The target is bacterial excinuclease ABC subunit A.

Target sequence: MIRSFRCRDTQALFSGKPVRRFGSIARVAFRKLSLRKLAILDAAAGLNDLQIPPGNRLEPLRGDRHGQHSIRINDQFRLCFHWTEAGPEDVEIVDYH

Starting antibody Fv, numbered sequentially along each chain: VH: EVQLQQSGPELEKPGASVKISCMASGYTFTRSLMNWVKQSNGKSLEWIGNIVFDNGYTRYNQKFKDKATLTVDKSSSTAYMQLKSLTSEDSAVYYCARIAYPEKSDDDEHYWGQGTSVTVSS VL: DIVMTQSPATLSVTPGDRVSLSCRASQSIYDFLHWYQQKSHESPRLLIKYADESGIPSRFSGSGSGSDFTLSINSVEPEDVGVYYCQNEGVRLTTFGSGTKLEIK

Folding the sequences together gives this model.
Amino acid sequence: MIRSFRCRDTQALFSGKPVRRFGSIARVAFRKLSLRKLAILDAAAGLNDLQIPPGNRLEPLRGDRHGQHSIRINDQFRLCFHWTEAGPEDVEIVDYH
Amino acid sequence: EVQLQQSGPELEKPGASVKISCMASGYTFTRSLMNWVKQSNGKSLEWIGNIVFDNGYTRYNQKFKDKATLTVDKSSSTAYMQLKSLTSEDSAVYYCARIAYPEKSDDDEHYWGQGTSVTVSS
Amino acid sequence: DIVMTQSPATLSVTPGDRVSLSCRASQSIYDFLHWYQQKSHESPRLLIKYADESGIPSRFSGSGSGSDFTLSINSVEPEDVGVYYCQNEGVRLTTFGSGTKLEIK
């Protein structure tokens, strides 16, 4: 279960509220895919659960995000989070290029 | 064209083991996920588990965790399921399947193998 | 475990009829629901993924989210005879409904 969000837009999306940050043309498709990735993160019982589906490309992060992990939303966006025993925290949609 | 070809029917005695193969052809296995499903009496569908071809990571239905073992051989594009300690309750048709996947990839195609009948004599 | 309940168990129809098949999850599964068709002596075939995506053939459509889902066939054809299953694609556990048998006449 997701314990916290790092940004308001990610929290609003998971709560089913409108979010304009992520573009209008792909809004429906991006919302659906992001919600699926958030639902996968919310339902995971352990970090290794996130290896399925393999398109998540689960990876540990480095540098300023050391101690975090990410899963892929699409070629541009990832979900970043801290994994804890209580669940994922500081969940955030991040633009990676 | 992607095809999933399963091994032939099995007739076994109680207590035996059986290994079912599922050979995939016509595609690249990058980020591919293979599922296994049991169908009893031509009706009930039960998910057994799945396996990632890239690294062999598996997930099992808890009901089948002590019954089934999933493996892959990437060089032959073949997935395997071994069933151990067979009983009459294991008599069923077993499918390998590429079931729906949340993002676009070469794996958008969804295929089921033809099924493998396992009969355990009482 | 999430229980998938399908209704009706059997549906007898005339070609050309519009029909709806129901699938209900015991708790919310978002849109992680797929529909399959299984004809006699065949493997299941995917019809609809993620509740409402890609009906093939196009007379098949899906709707719903959360816990209540519907498969619609806008004009039943004789080749549509078979059993229809819904499936929850869960992160930890995938479950199937018991199926709806579609019959002609």

All structures here are computed, and every statement about binding is a prediction from a modelled interface, not a measurement.

## Heavy Y101N

Problem: What does heavy Y101N do in CDR-H3?

Solution: It is predicted to leave binding about the same. The tyrosine rests against target P53 and P54, while asparagine finds no lasting partner, so the ring appears dispensable. The starting design remains the template.

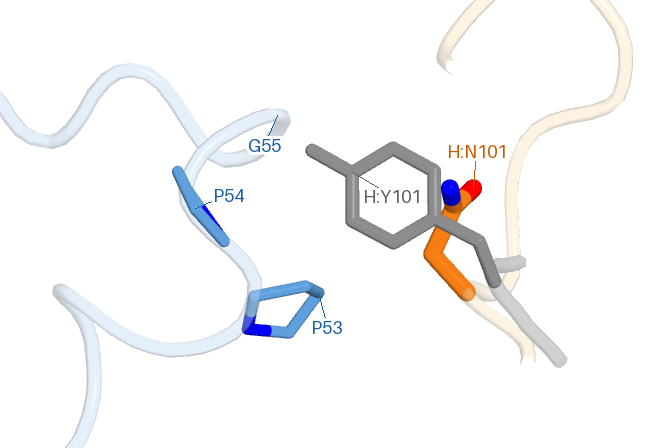
Heavy Y101N beside target P53, P54 and G55, with the old side chain gray, the new one orange and target residues blue. Here and below, any dashes link polar atoms that lie close in one sampled model; some don't hold up in repeat predictions, and the text doesn't count them.

## Heavy R59Q, light F32E

Problem: How does heavy R59Q in CDR-H2 fare with light F32E in CDR-L1?

Solution: The pair is predicted to weaken binding greatly and is dropped. In the template, heavy R59 forms a salt bridge with target D49, and light F32 covers target R36, A39 and I40. Losing a charge pair and putting a charge beside nonpolar residues could both hurt, but the variant cannot be placed reliably, so its contacts are unknown.

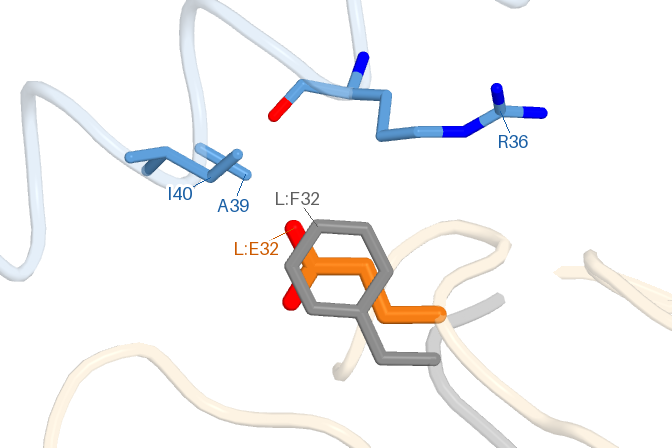
Light F32E with target R36, A39 and I40.

## Light Y30L

Problem: What follows from light Y30L in CDR-L1?

Solution: This substitution is predicted to strengthen binding, and it joins the template. Tyrosine touches target A39, whereas leucine meets target L35, plausibly a better hydrophobic match. The backbone of heavy P102 also gains a hydrogen bond to target R36.

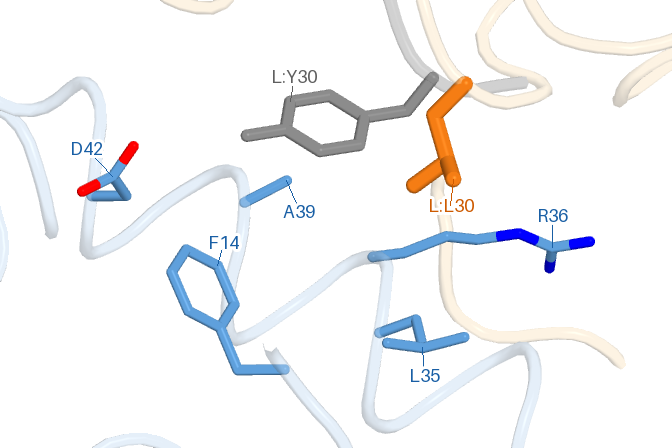
Light Y30L among target F14, L35, R36, A39 and D42.

## Light F32M, light Y50Q

Problem: What if light F32M and Y50Q replace rings in CDR-L1 and CDR-L2?

Solution: Predicted binding weakens, so the template stands. Methionine keeps contact with target R36 but not with A39 and I40 on the same helix. Glutamine still touches target R36, while light E53 loses its salt bridge there. Poorer coverage of the helix may explain the result, though neither substitution is tested alone.

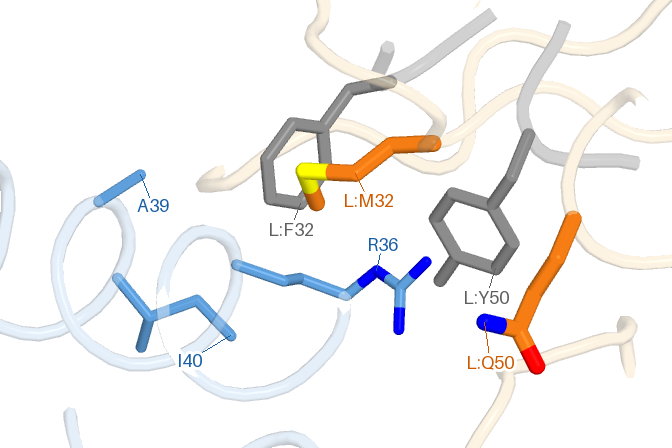
Light F32M and Y50Q with target R36, A39 and I40.

## Heavy Y57F

Problem: Does removing a CDR-H2 hydroxyl with heavy Y57F matter?

Solution: Predicted binding hardly moves, and the template keeps tyrosine. Phenylalanine gives up the hydrogen bond to target D49 but still lies against target N48, Q51 and I52. The hydroxyl seems to add little.

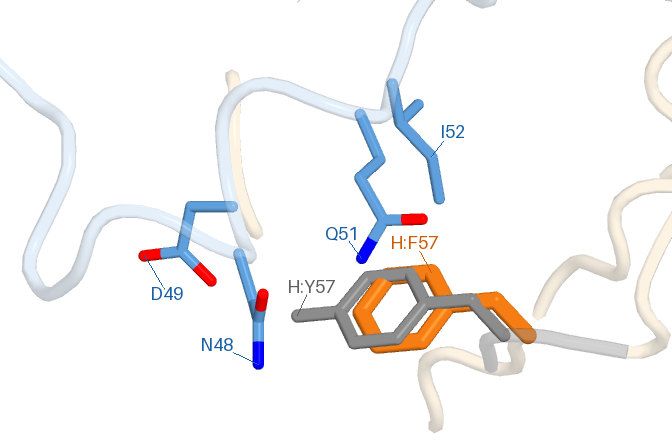
Heavy Y57F with target N48, D49, Q51 and I52.

## Heavy Y101N revisited

Problem: How does heavy Y101N behave now that the template carries light L30?

Solution: Again, binding is predicted to stay level, and the substitution is set aside. Contact with target P53 disappears, while heavy Y57 gains a hydrogen bond to the backbone of target N48, perhaps in compensation.

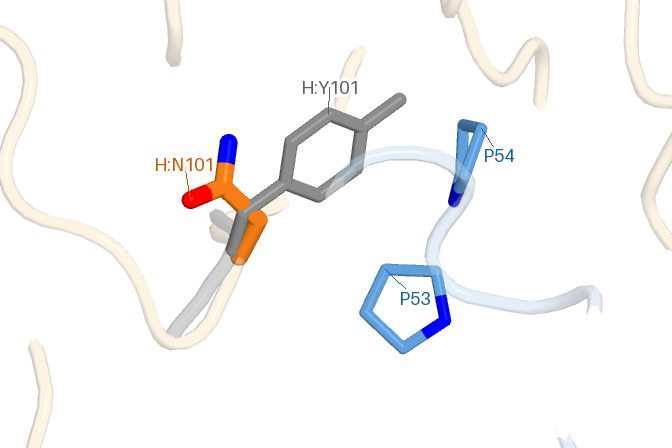
Heavy Y101N near target P53 and P54.

## Heavy V52S

Problem: What is the effect of heavy V52S in CDR-H2?

Solution: It is predicted to weaken binding, so valine stays. Valine sits against target I52, a hydrophobic contact that the smaller, polar serine does not maintain. Heavy L33 also loses target P54, and heavy Y57 loses target Q51, suggesting that valine helps seat its neighbours.

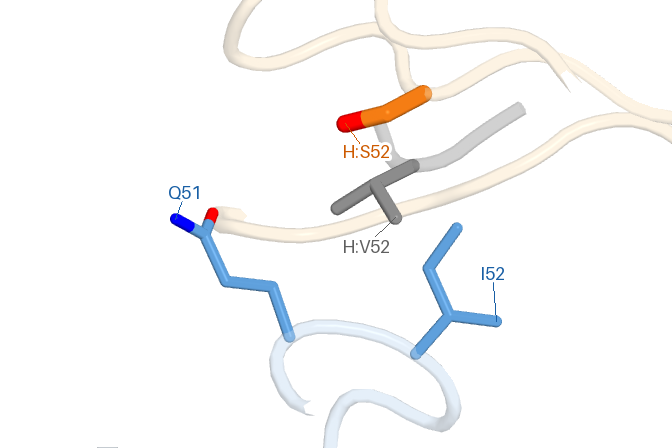
Heavy V52S with target Q51 and I52.

## Heavy R31D, heavy N55S

Problem: What happens when heavy R31D in CDR-H1 accompanies heavy N55S in CDR-H2?

Solution: The variant is predicted to bind much like the template and is not adopted. Aspartate removes a positive charge near target R57 but only grazes target P54. Serine preserves the hydrogen bond to target Q51. Any relief from repulsion may be offset by lost contacts, including those between heavy P102 and target R36.

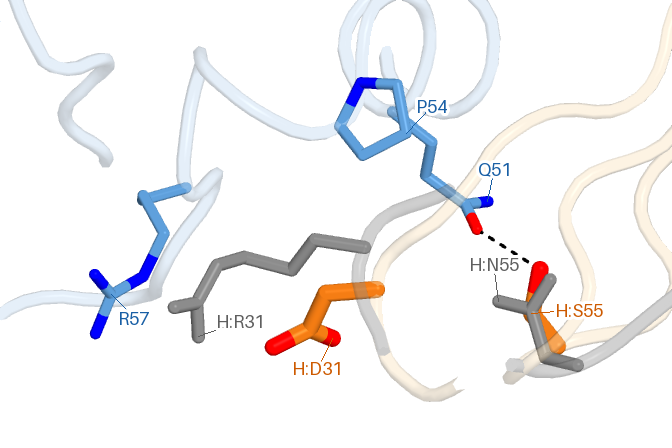
Heavy R31D and N55S with target Q51, P54 and R57.

## Heavy N55T

Problem: How does a branched side chain, heavy N55T, fare?

Solution: Predicted binding is essentially unchanged, and asparagine remains. Threonine keeps the hydrogen bond to target Q51 and also nestles against it, while heavy R31 and light L30 lose contacts. Several small polar residues seem able to serve here.

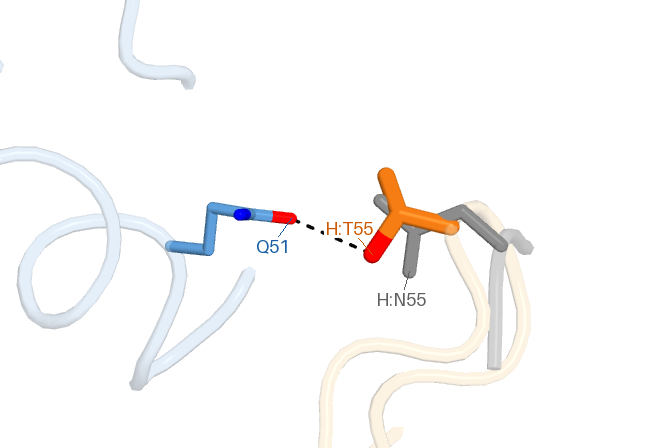
Heavy N55T beside target Q51.

## Heavy Y57K, light Y50M

Problem: What comes of combining heavy Y57K with light Y50M?

Solution: Together they are predicted to weaken binding sharply, and neither is kept. Lysine retains target Q51 and I52 but loses N48 and D49. Methionine engages target K32 instead of R36, and the hydrogen bond from heavy N55 to target Q51 disappears. New salt bridges elsewhere apparently cannot make up for the broad aromatic surfaces, though the cost cannot be assigned to either substitution.

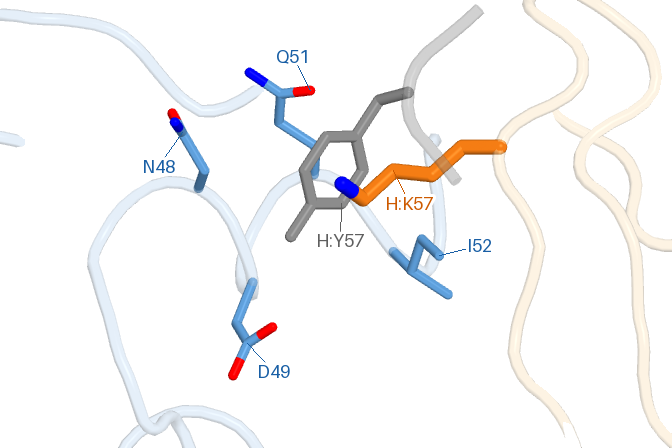
Heavy Y57K with target N48, D49, Q51 and I52.

## Light F32N

Problem: What does light F32N do on its own?

Solution: Predicted binding becomes far weaker, so phenylalanine stays. Where the ring spans target R36, A39 and I40, asparagine merely brushes R36. Salt bridges from light D52 to target K32 and from light E53 to target R36 also vanish. The ring probably anchors the light chain on this helix, which fits the earlier variants carrying glutamate or methionine here.

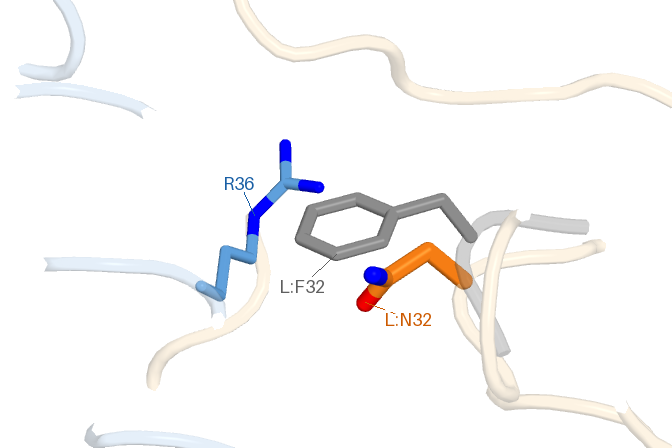
Light F32N near target R36, with the old binder overlaid on the new pose.

## Heavy L33Y

Problem: Does a larger CDR-H1 residue, heavy L33Y, change anything?

Solution: Binding is expected to remain similar, and the template keeps leucine. Tyrosine adds target P53 to the existing contacts with I52 and P54, but heavy R31 loses target P54 and light L30 loses target L35. The changes may cancel.

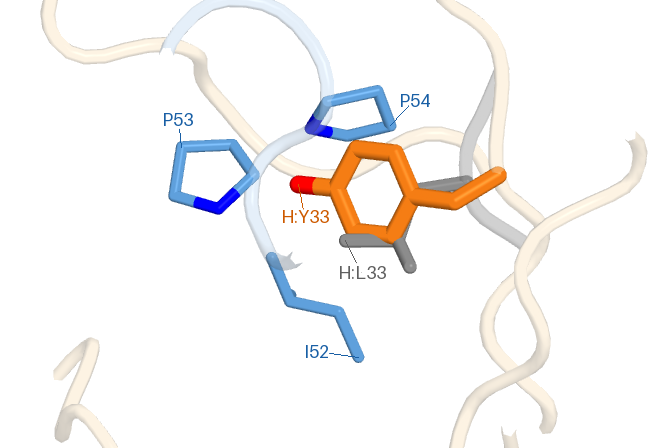
Heavy L33Y with target I52, P53 and P54.

## Heavy R59F, light E53D

Problem: How does heavy R59F fare alongside light E53D in CDR-L2?

Solution: This pair is predicted to weaken binding and is discarded. Phenylalanine touches target I52 as arginine does, and aspartate forms salt bridges with target K32 as well as R36, so the local contacts do not explain the decline. The binder shifts, however, separating heavy Y57 from target Q51 and heavy P102 from target R36, which may be the cost.

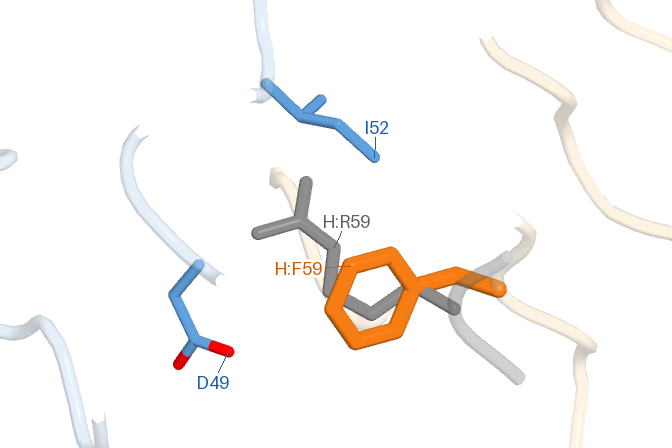
Heavy R59F with target D49 and I52.

## Heavy L33S

Problem: What about a small polar residue, heavy L33S?

Solution: Little change in binding is predicted, and leucine again stays. Serine keeps target P54 but releases target I52, which heavy N50 now contacts. That neighbour may be filling the gap.

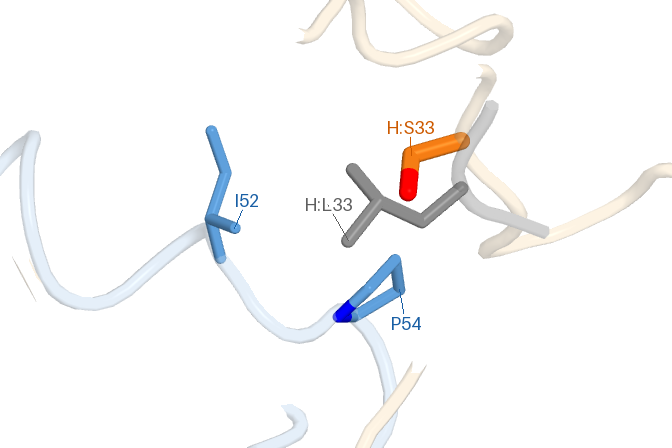
Heavy L33S with target I52 and P54.

## Heavy N50S, heavy K104G

Problem: What results from heavy N50S in CDR-H2 plus heavy K104G in CDR-H3?

Solution: The combination is predicted to strengthen binding, and both enter the template. Serine, like asparagine, only skims target I52. Glycine lightly touches target R57 and D75, where lysine has no stable contact. Heavy Y57 and R59 gain hydrogen bonds to the backbones of target N48 and D49, respectively, and heavy Y101 reaches target G55, while heavy P102 loses its contacts. The benefit looks indirect, perhaps through glycine letting CDR-H3 settle differently, but neither substitution can be credited alone.

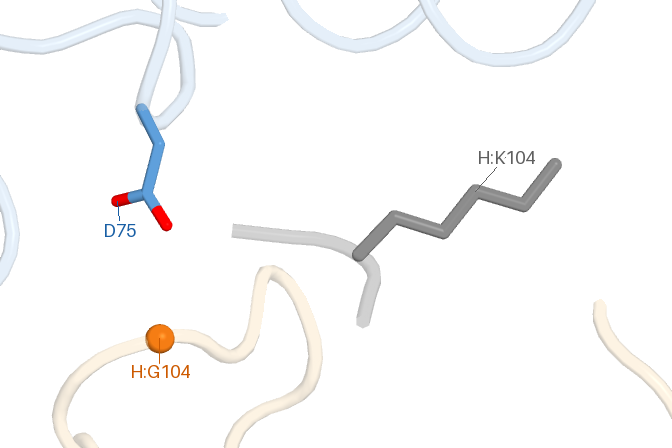
Heavy K104G near target D75, with the old binder overlaid on the new pose.

## What the predictions favor

The best design overall carries light Y30L, heavy N50S and heavy K104G. It is predicted to bind more strongly than the start, with a confidently modelled interface.

Final sequence: VH: EVQLQQSGPELEKPGASVKISCMASGYTFTRSLMNWVKQSNGKSLEWIGSIVFDNGYTRYNQKFKDKATLTVDKSSSTAYMQLKSLTSEDSAVYYCARIAYPEGSDDDEHYWGQGTSVTVSS VL: DIVMTQSPATLSVTPGDRVSLSCRASQSILDFLHWYQQKSHESPRLLIKYADESGIPSRFSGSGSGSDFTLSINSVEPEDVGVYYCQNEGVRLTTFGSGTKLEIK

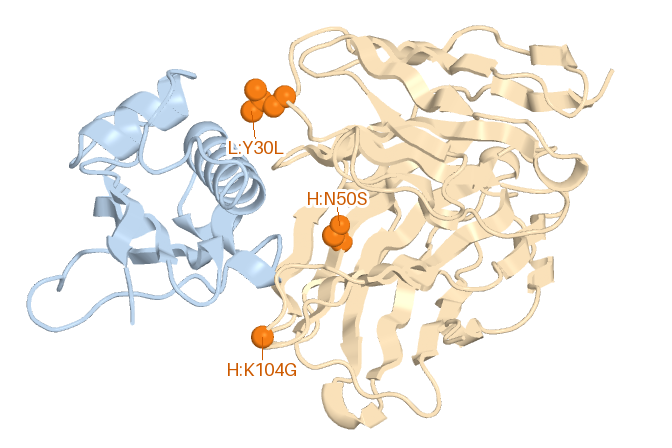
The final complex, with the target pale blue, the binder pale orange and side chains that differ from the start as orange spheres.

On the target helix bearing R36, A39 and I40, the predictions favor an aromatic ring at light 32, the clearest requirement, and leucine over tyrosine at light 30. In the final model, light Y50 and V91 extend this coverage, while acidic light D52 and E53 pair with target K32 and R36.

Around target I52, they favor hydrophobic valine at heavy 52 and accept either tyrosine or phenylalanine at heavy 57. A small hydrogen-bonding residue at heavy 55 suits target Q51. Heavy R59 is worth retaining, although it is only replaced in paired variants. Serine at heavy 50 and glycine at heavy 104 are favored together, in a model where heavy E103 and D106 form salt bridges with target R57 and R72.

Heavy 31, 33 and 101 tolerate the substitutions tried. The predictions argue against small polar residues at light 32 or heavy 52, and against removing interface aromatic rings in pairs, even when new salt bridges appear.